# Shaping a nanobody against ribosomal protein bS16

The target is the bacterial small ribosomal subunit protein bS16: MLVKIRLMRIGSKKNPFYRIVATDSRSPRDGKFLEILGHYDPRKKPHHVEINTDRVKDWISKGAQPTVRVGRLISELN

The starting binder is a 125-residue nanobody, numbered sequentially along its chain: QVQLVESGGGSVQAGGSLRLSCAASGKDLFFMTVGWFRQAPGKEREGVAALNALFNATYYADSVKGRFTVSLDNAKNTVYLQMNSLKPEDTALYYCAAGRLNRRRPLRPESYEYWGQGTQVTVSA

Co-folded model of the target and the binder:
């Protein structure tokens, strides 16, 4: 099973809000996920990002692969 | 604020090995790009190795590939540079650097915001 760490939109196209999730790479983008790892609210000023760093590290240690979008989100925080 | 403290420099004969350490405080290196740079007298600072732990990605200059290994001890928030088969041309002041996660230019010094003081490595023939 290949796990991705990706953004899952839970808002609308014009009013987006995201979960950061661990998910099976075979699952549909809006389908079931394995674990919620954080949230991203681009509607706030500044953009609100919350990441469970210990859970992210644990998934990465088990071979999970973050998407480019997740990488960009993290780079904007630092 | 990120503070980076290098250690492990010294003098060795050609063919020898050294391990450099860079302990960080202030930010979690796991979510940053971490790099090793070096500067010999009269030369520009050059990228040696870099690590993006989040993506399990490492990067090396051609001149050190196969001889040097970069790694992160997440529990200690410390990055290492294992240098094997050292050559006199590896003699330089070595710097640890950290910056925002960067997958495009990890060996460019312009990509890095925080720098250590440097540790001297001298390799004699």
């Amino acid at each position: 099973m290949l796990v991705k760490i990706r953004l899952m939109r839970i808002g609308s196209k014009k009013n987006p809000f995201y979960r950061i999730v661990a998910t099976d790479s075979r699952s549909p983008r809006d389908g079931k996920f394995l674990e919620i790892l954080g949230h991203y609210d681009p509607r706030k000023k500044p953009h609100h990002v919350e990441i469970n760093t210990d859970r992210v590290k644990d998934w990465i240690s088990k071979g999970a692969q973050p998407t480019v979008r997740v990488g960009r989100l993290i780079s904007e925080l630092n | 604020q990120v503070q980076l403290v290098e250690s492990g420099g010294g003098s060795v004969q050609a063919g020898g090995s050294l391990r450099l350490s860079c302990a960080a405080s202030g930010k979690d290196l796991f979510f940053m790009t971490v790099g090793w740079f070096r500067q010999a007298p009269g030369k520009e600072r050059e990228g040696v190795a870099a690590l993006n732990a989040l993506f399990n990605a490492t990067y090396y200059a051609d001149s050190v590939k196969g001889r040097f290994t970069v790694s992160l001890d997440n529990a200690k928030n410390t990055v290492y540079l294992q240098m094997n088969s050292l050559k006199p041309e590896d003699t330089a002041l070595y710097y640890c650097a950290a910056g925002r996660l960067n997958r495009r230019r990890p060996l460019r010094p312009e990509s890095y915001e925080y720098w250590g003081q440097g540790t001297q490595v001298t390799v004699s023939a």

The site is a largely helical surface of the target, where nonpolar Val56, Ile60, Val70 and Ile74 lie alongside Thr53, Lys57, Gly71 and Ser75, with Pro66 and Asn78 in loops. All structures and effects on binding come from computational prediction, not measurement. Each trial is compared with the parent sequence, the best design up to that point.

## The CDR1 and CDR2 loops

Problem: Binder Phe30 rests on target Lys57 and Ile60, and binder Phe31 on target Thr53, Val56, Lys57 and Ile74. What does Phe30Arg + Phe31Leu do?

Solution: It ranks far lower, with no reliable placement on the target. Losing both rings, or putting a positive charge near target Lys57, could be responsible.

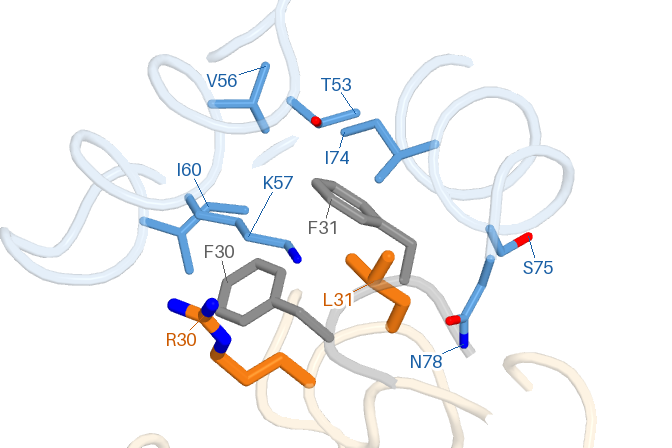
Phe30Arg + Phe31Leu near target Lys57, Ile60 and Ile74, with old side chains gray, new ones orange and target residues blue. Only one of the repeated predictions is pictured each time, with dashes for its possible hydrogen bonds; the discussion ignores those that don't recur across predictions.

Problem: Binder Met32 grazes target Asn78, and binder Ala53 grazes target Ile60. How does Met32Ser + Ala53Val fare?

Solution: It ranks about level, and the parent sequence stays. Val53 remains peripheral. Ser32 hydrogen-bonds to target Asn78, and binder Asp28 and Phe31 gain contacts there, but binder Arg100 loses its own, so the changes may cancel.

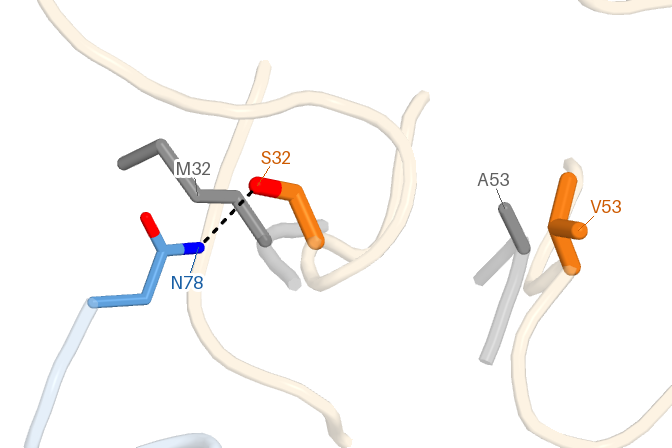
Met32Ser + Ala53Val, with target Asn78.

Problem: Binder Leu54 sits against target Ile60, Pro66 and Ile74. What follows from Leu54Phe?

Solution: This is a better predicted binder and becomes the parent sequence. The ring keeps those partners and reaches target Val70 and Gly71, while binder Phe55 picks up target Val68. The larger side chain probably fills this nonpolar patch more completely.

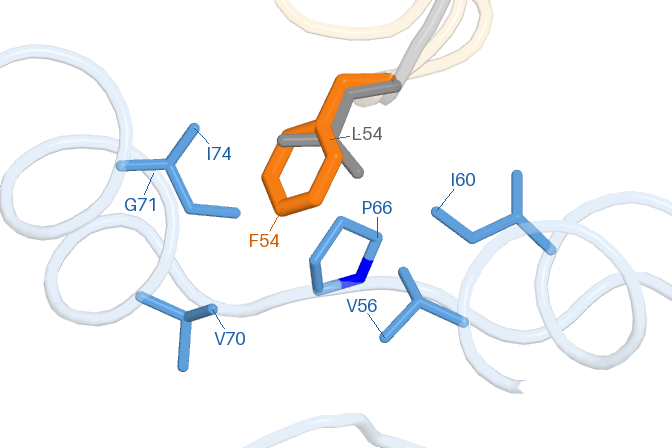
Leu54Phe among target Ile60, Pro66, Val70, Gly71 and Ile74.

## Around target Lys57 and Pro66

Problem: Binder Asp28 forms a salt bridge with target Lys57, which Phe30 also touches, along with Ile60. Where does Asp28Asn + Phe30Val land?

Solution: It ranks far worse, and its position on the target is uncertain. Charge and ring disappear together, so their effects cannot be separated.

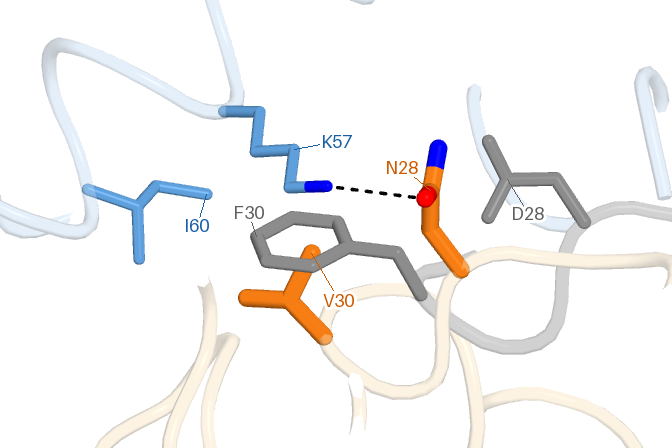
Asp28Asn + Phe30Val beside target Lys57 and Ile60.

Problem: Binder Phe55 lies on target Pro66, Val68 and Gly71. What about Phe55Met?

Solution: The variant is a much poorer predicted binder. Methionine keeps Pro66 and Gly71 but misses Val68. Binder Phe31 also loses target Val56, and the binder's framework Asn74 loses its hydrogen bond to target Lys57. A flexible chain may brace the interface less well than a flat ring.

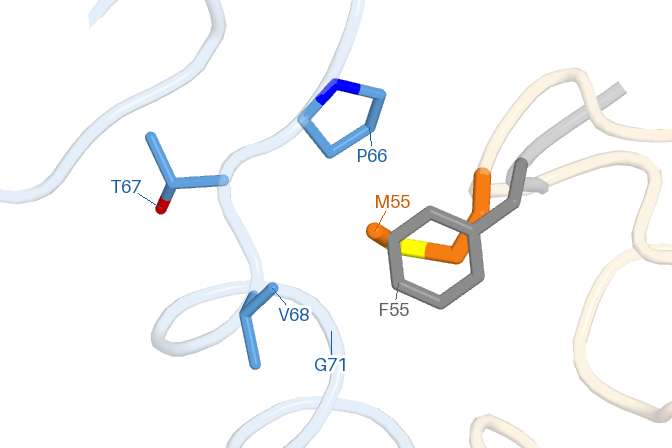
Phe55Met beside target Pro66, Val68 and Gly71.

Problem: Binder Phe30 covers target Lys57 and Ile60. What happens with Phe30Leu alone?

Solution: It ranks far lower, although leucine touches the same residues. Binder Lys27 gains a hold on target Asn78, while binder Asn74 lets go of target Lys57. The contacts explain little of so large a drop, but the ring's broad face may matter.

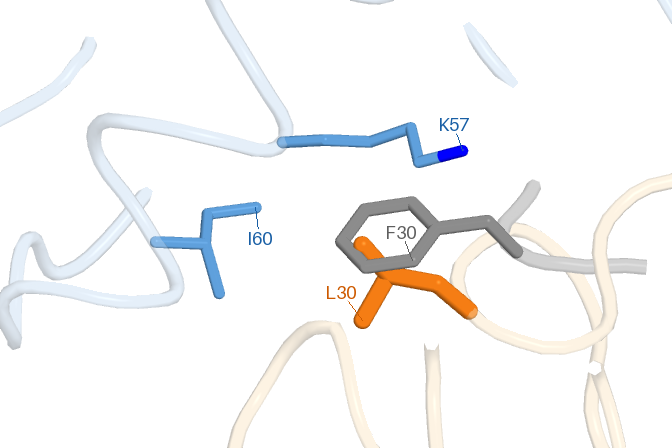
Phe30Leu against target Lys57 and Ile60.

Problem: Return to binder Phe55, on target Pro66, Val68 and Gly71. How does Phe55Val compare?

Solution: It ranks far worse. Valine only brushes Pro66, and binder Arg100 loses a hydrogen bond to the backbone of target Ser75. The short branch seems unable to span the surface.

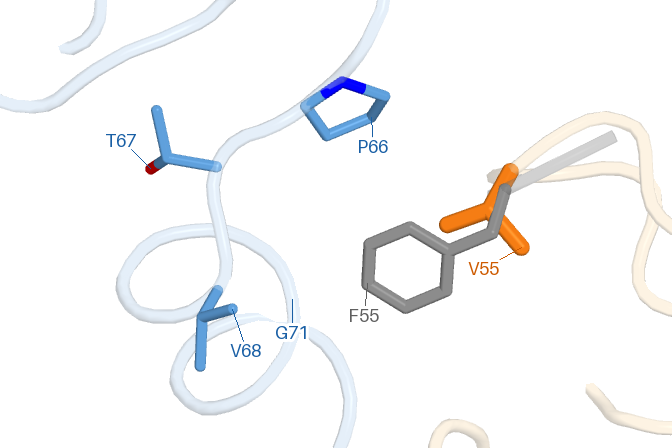
Phe55Val near target Pro66, Val68 and Gly71.

Problem: Binder Phe31 contacts target Thr53, Val56, Lys57 and Ile74, and its backbone bonds to target Asn78. Binder Arg100 bonds to target Ser75. What comes of Phe31Tyr + Arg100Tyr?

Solution: The result is a far poorer predicted binder. Tyr31 retains only Thr53 and Ile74, Tyr100 skims Ser75 and Asn78, and binder Asn74 loses its bond to target Lys57. The hydroxyl at 31 may fit badly, though either mutation could be at fault.

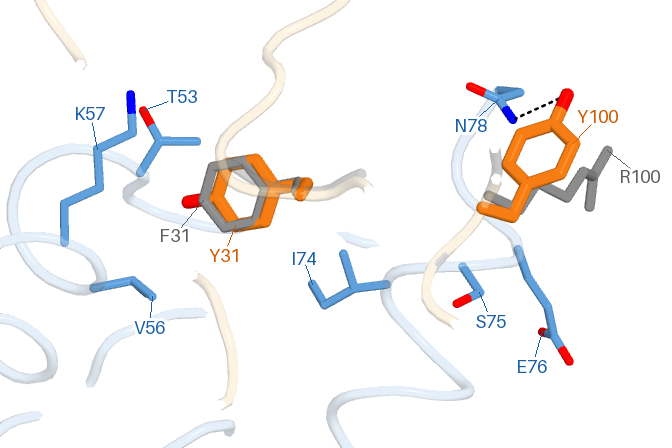
Phe31Tyr + Arg100Tyr with target Thr53, Ile74, Ser75 and Asn78.

Problem: Binder Phe30 meets target Lys57 and Ile60, while binder Phe55 meets target Pro66, Val68 and Gly71. What does Phe30Trp + Phe55Ile yield?

Solution: It ranks far lower, without a dependable docked structure. Both replacements are hydrophobic, which suggests that shape matters at one or both positions.

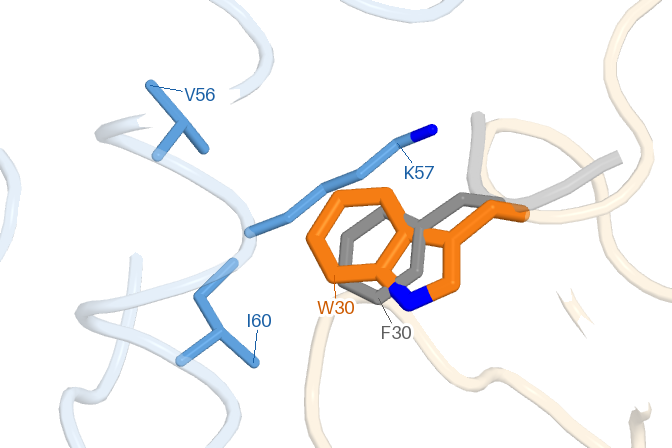
Phe30Trp near target Val56, Lys57 and Ile60.

## CDR3 and the other loops

Problem: Binder Asn52 has no lasting target contact, and binder Leu101 touches target Gly71, Ile74 and Ser75. What is the effect of Asn52Lys + Leu101Val?

Solution: The pair ranks higher, and both mutations enter the parent sequence. Lys52 finds no stable partner either. Val101 keeps Gly71 and Ile74, binder Asn102 now hydrogen-bonds to target Ser75, and binder Lys27 reaches target Asn78. Binder Phe54 gives up target Gly71, and Phe55 gives up target Val68. Compact valine may let CDR3 settle differently, but neither mutation is tried alone.

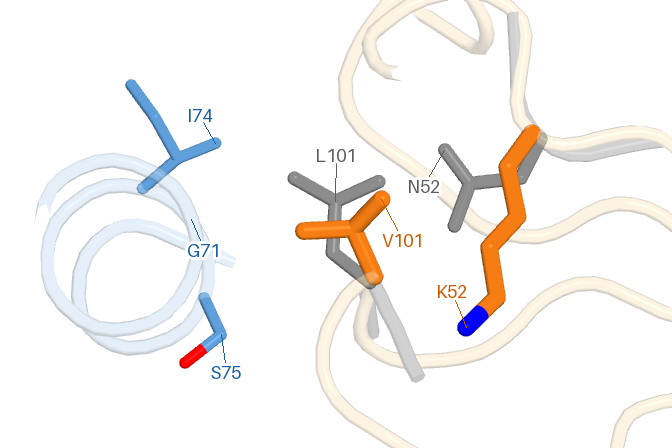
Asn52Lys + Leu101Val, with target Gly71, Ile74 and Ser75.

Problem: Binder Phe30 and Phe31 together cover the target around Val56, Lys57, Ile60 and Ile74. How does Phe30Leu + Phe31Tyr do in this parent sequence?

Solution: It ranks far worse, and no convincing complex emerges. That agrees with the earlier drop for Phe30Leu, leaving tyrosine's share unknown.

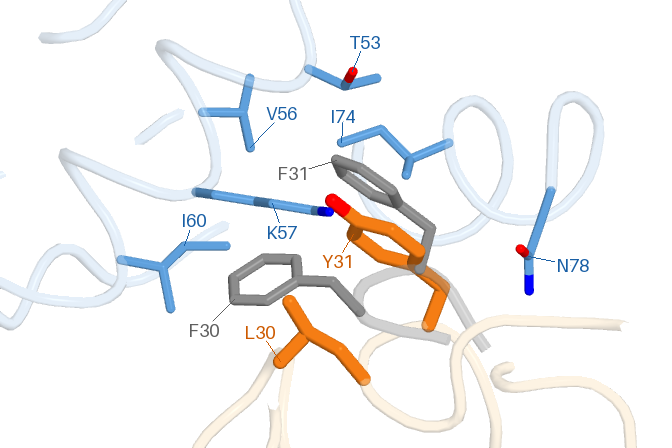
Phe30Leu + Phe31Tyr near target Val56, Lys57, Ile60 and Ile74.

Problem: Binder Asp28 pairs with target Lys57, and binder Phe30 leans on Lys57 and Ile60. What about Asp28Gly + Phe30Trp?

Solution: This is a much poorer predicted binder, with an unresolved binding position. Glycine cannot make the salt bridge, and tryptophan may be too bulky.

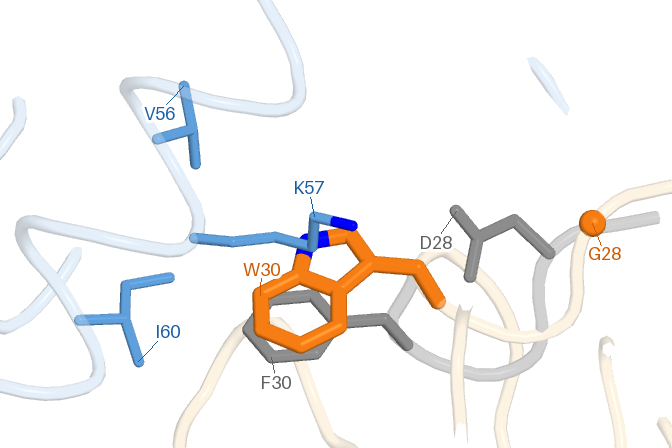
Asp28Gly + Phe30Trp near target Val56, Lys57 and Ile60.

Problem: Binder Val101 nestles against target Gly71 and Ile74. What does Val101Gly change?

Solution: The design ranks far lower. Glycine makes only glancing contact with target Ser75. Farther off, binder Phe31 loses target Lys57 and Asn78, and binder Asn74 loses its bond to Lys57. Some nonpolar bulk at 101, as leucine and valine provide, appears to steady the wider interface.

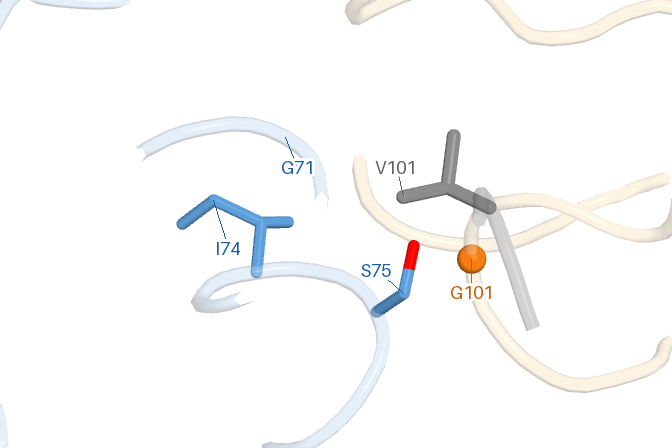
Val101Gly beside target Gly71, Ile74 and Ser75.

## The binder's aromatic positions

Problem: Binder Phe30 lies against target Lys57 and Ile60, and binder Phe55 now against target Pro66 and Gly71. Where does Phe30Arg + Phe55Ile rank?

Solution: It ranks far worse, and the prediction cannot place it with confidence. Arginine may repel target Lys57, and isoleucine lacks a flat face for target Pro66.

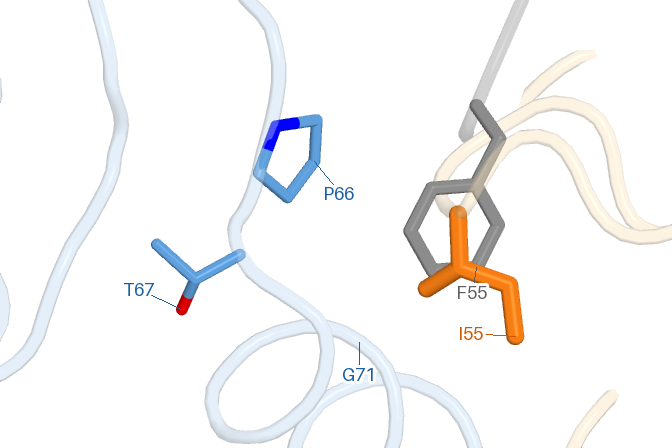
Phe55Ile near target Pro66, Thr67 and Gly71.

Problem: With the same binder rings and target partners at stake, what does Phe30Gln + Phe55Ile give?

Solution: Again it is a far poorer predicted binder with no trustworthy placement. Glutamine is neutral, so charge repulsion is unlikely to be the whole explanation for the previous trial.

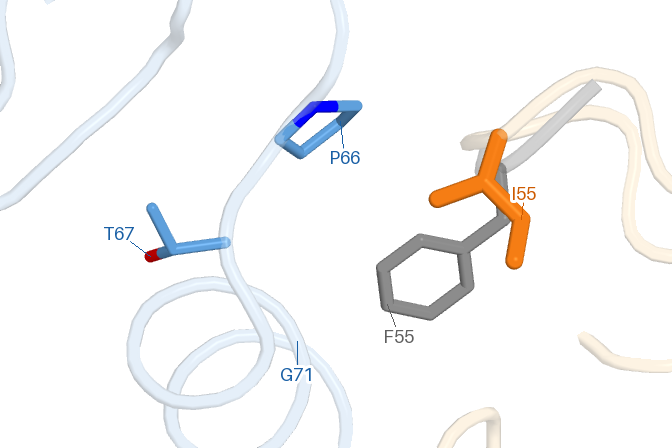
Phe55Ile laid onto the earlier design's pose, near target Pro66, Thr67 and Gly71.

Problem: Binder Phe54 now contacts target Val56, Ile60, Pro66, Val70 and Ile74. What follows from Phe54Asp?

Solution: It ranks far lower, and no clear binding mode remains. Burying a carboxylate among nonpolar side chains probably costs its hydration without supplying a charged partner.

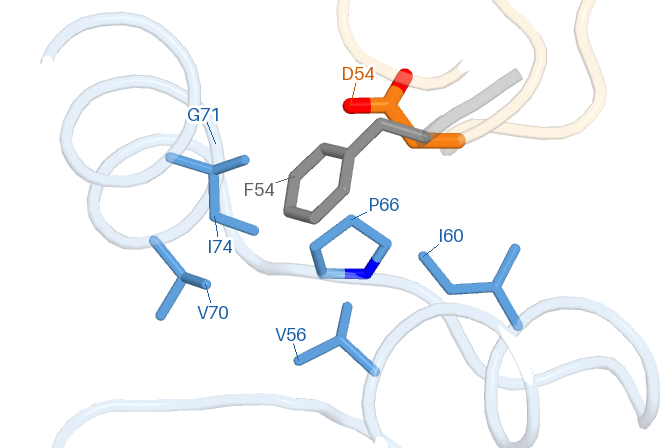
Phe54Asp among target Val56, Ile60, Pro66, Val70 and Ile74.

Problem: Binder Phe31 spans target Thr53, Val56, Lys57 and Ile74, with a backbone bond to target Asn78. How does Phe31Thr fare?

Solution: Threonine makes it a much poorer predicted binder. It keeps the backbone bond and adds a side-chain hydrogen bond to Asn78, but of the ring's partners only Ile74 remains. Binder Phe54 also loses target Ile60. The new bond apparently cannot repay the lost packing.

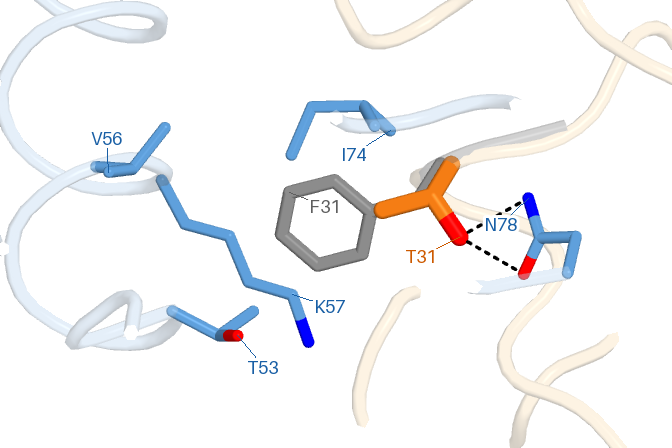
Phe31Thr with target Thr53, Val56, Lys57, Ile74 and Asn78.

Problem: Binder Asp28 is salt-bridged to target Lys57, and binder Phe55 rests on target Pro66 and Gly71. What does Asp28Asn + Phe55Tyr do?

Solution: It ranks far worse. Asn28 only grazes target Thr53 and Lys57, while Tyr55 keeps Pro66 alone. Binder Phe31 and Asn74 lose contacts with target Lys57, and binder Phe54 loses target Ile60. The missing charge, the added hydroxyl or both may unsettle the interface.

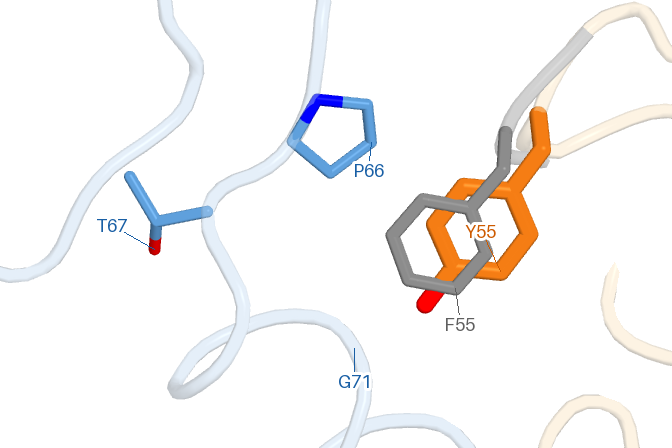
Asp28Asn + Phe55Tyr, with target Pro66, Thr67 and Gly71.

## What the target wants

The best design carries Asn52Lys + Leu54Phe + Leu101Val and ranks far higher than the start, with a confidently predicted interface: QVQLVESGGGSVQAGGSLRLSCAASGKDLFFMTVGWFRQAPGKEREGVAALKAFFNATYYADSVKGRFTVSLDNAKNTVYLQMNSLKPEDTALYYCAAGRVNRRRPLRPESYEYWGQGTQVTVSA

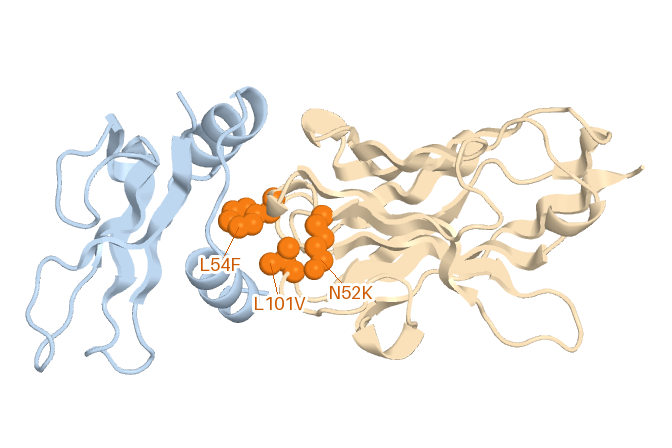
The final complex, with the target pale blue, the binder pale orange and the side chains that differ from the start as orange spheres.

The predictions favor phenylalanine at binder positions 30, 31, 54 and 55. Phe30 covers target Lys57 and Ile60, Phe31 reaches from target Thr53 to Ile74, Phe54 fills the nonpolar patch, and Phe55 lies over target Pro66 and Gly71. Binder position 101 suits a nonpolar side chain such as valine against target Gly71 and Ile74.

Around this core, the favored design holds target Lys57 with binder Asp28 and Asn74, and target Ser75 with binder Asn102. An acid at 28 looks worth keeping, although it is never mutated alone.

The predictions argue against aliphatic replacements at 30 or 55, a small polar residue at 31, an acid at 54 and glycine at 101. Tyrosine and tryptophan, tried only in pairs, show no benefit. Above all, they favor preserving the close fit of the rings, even when a substitute offers an extra hydrogen bond.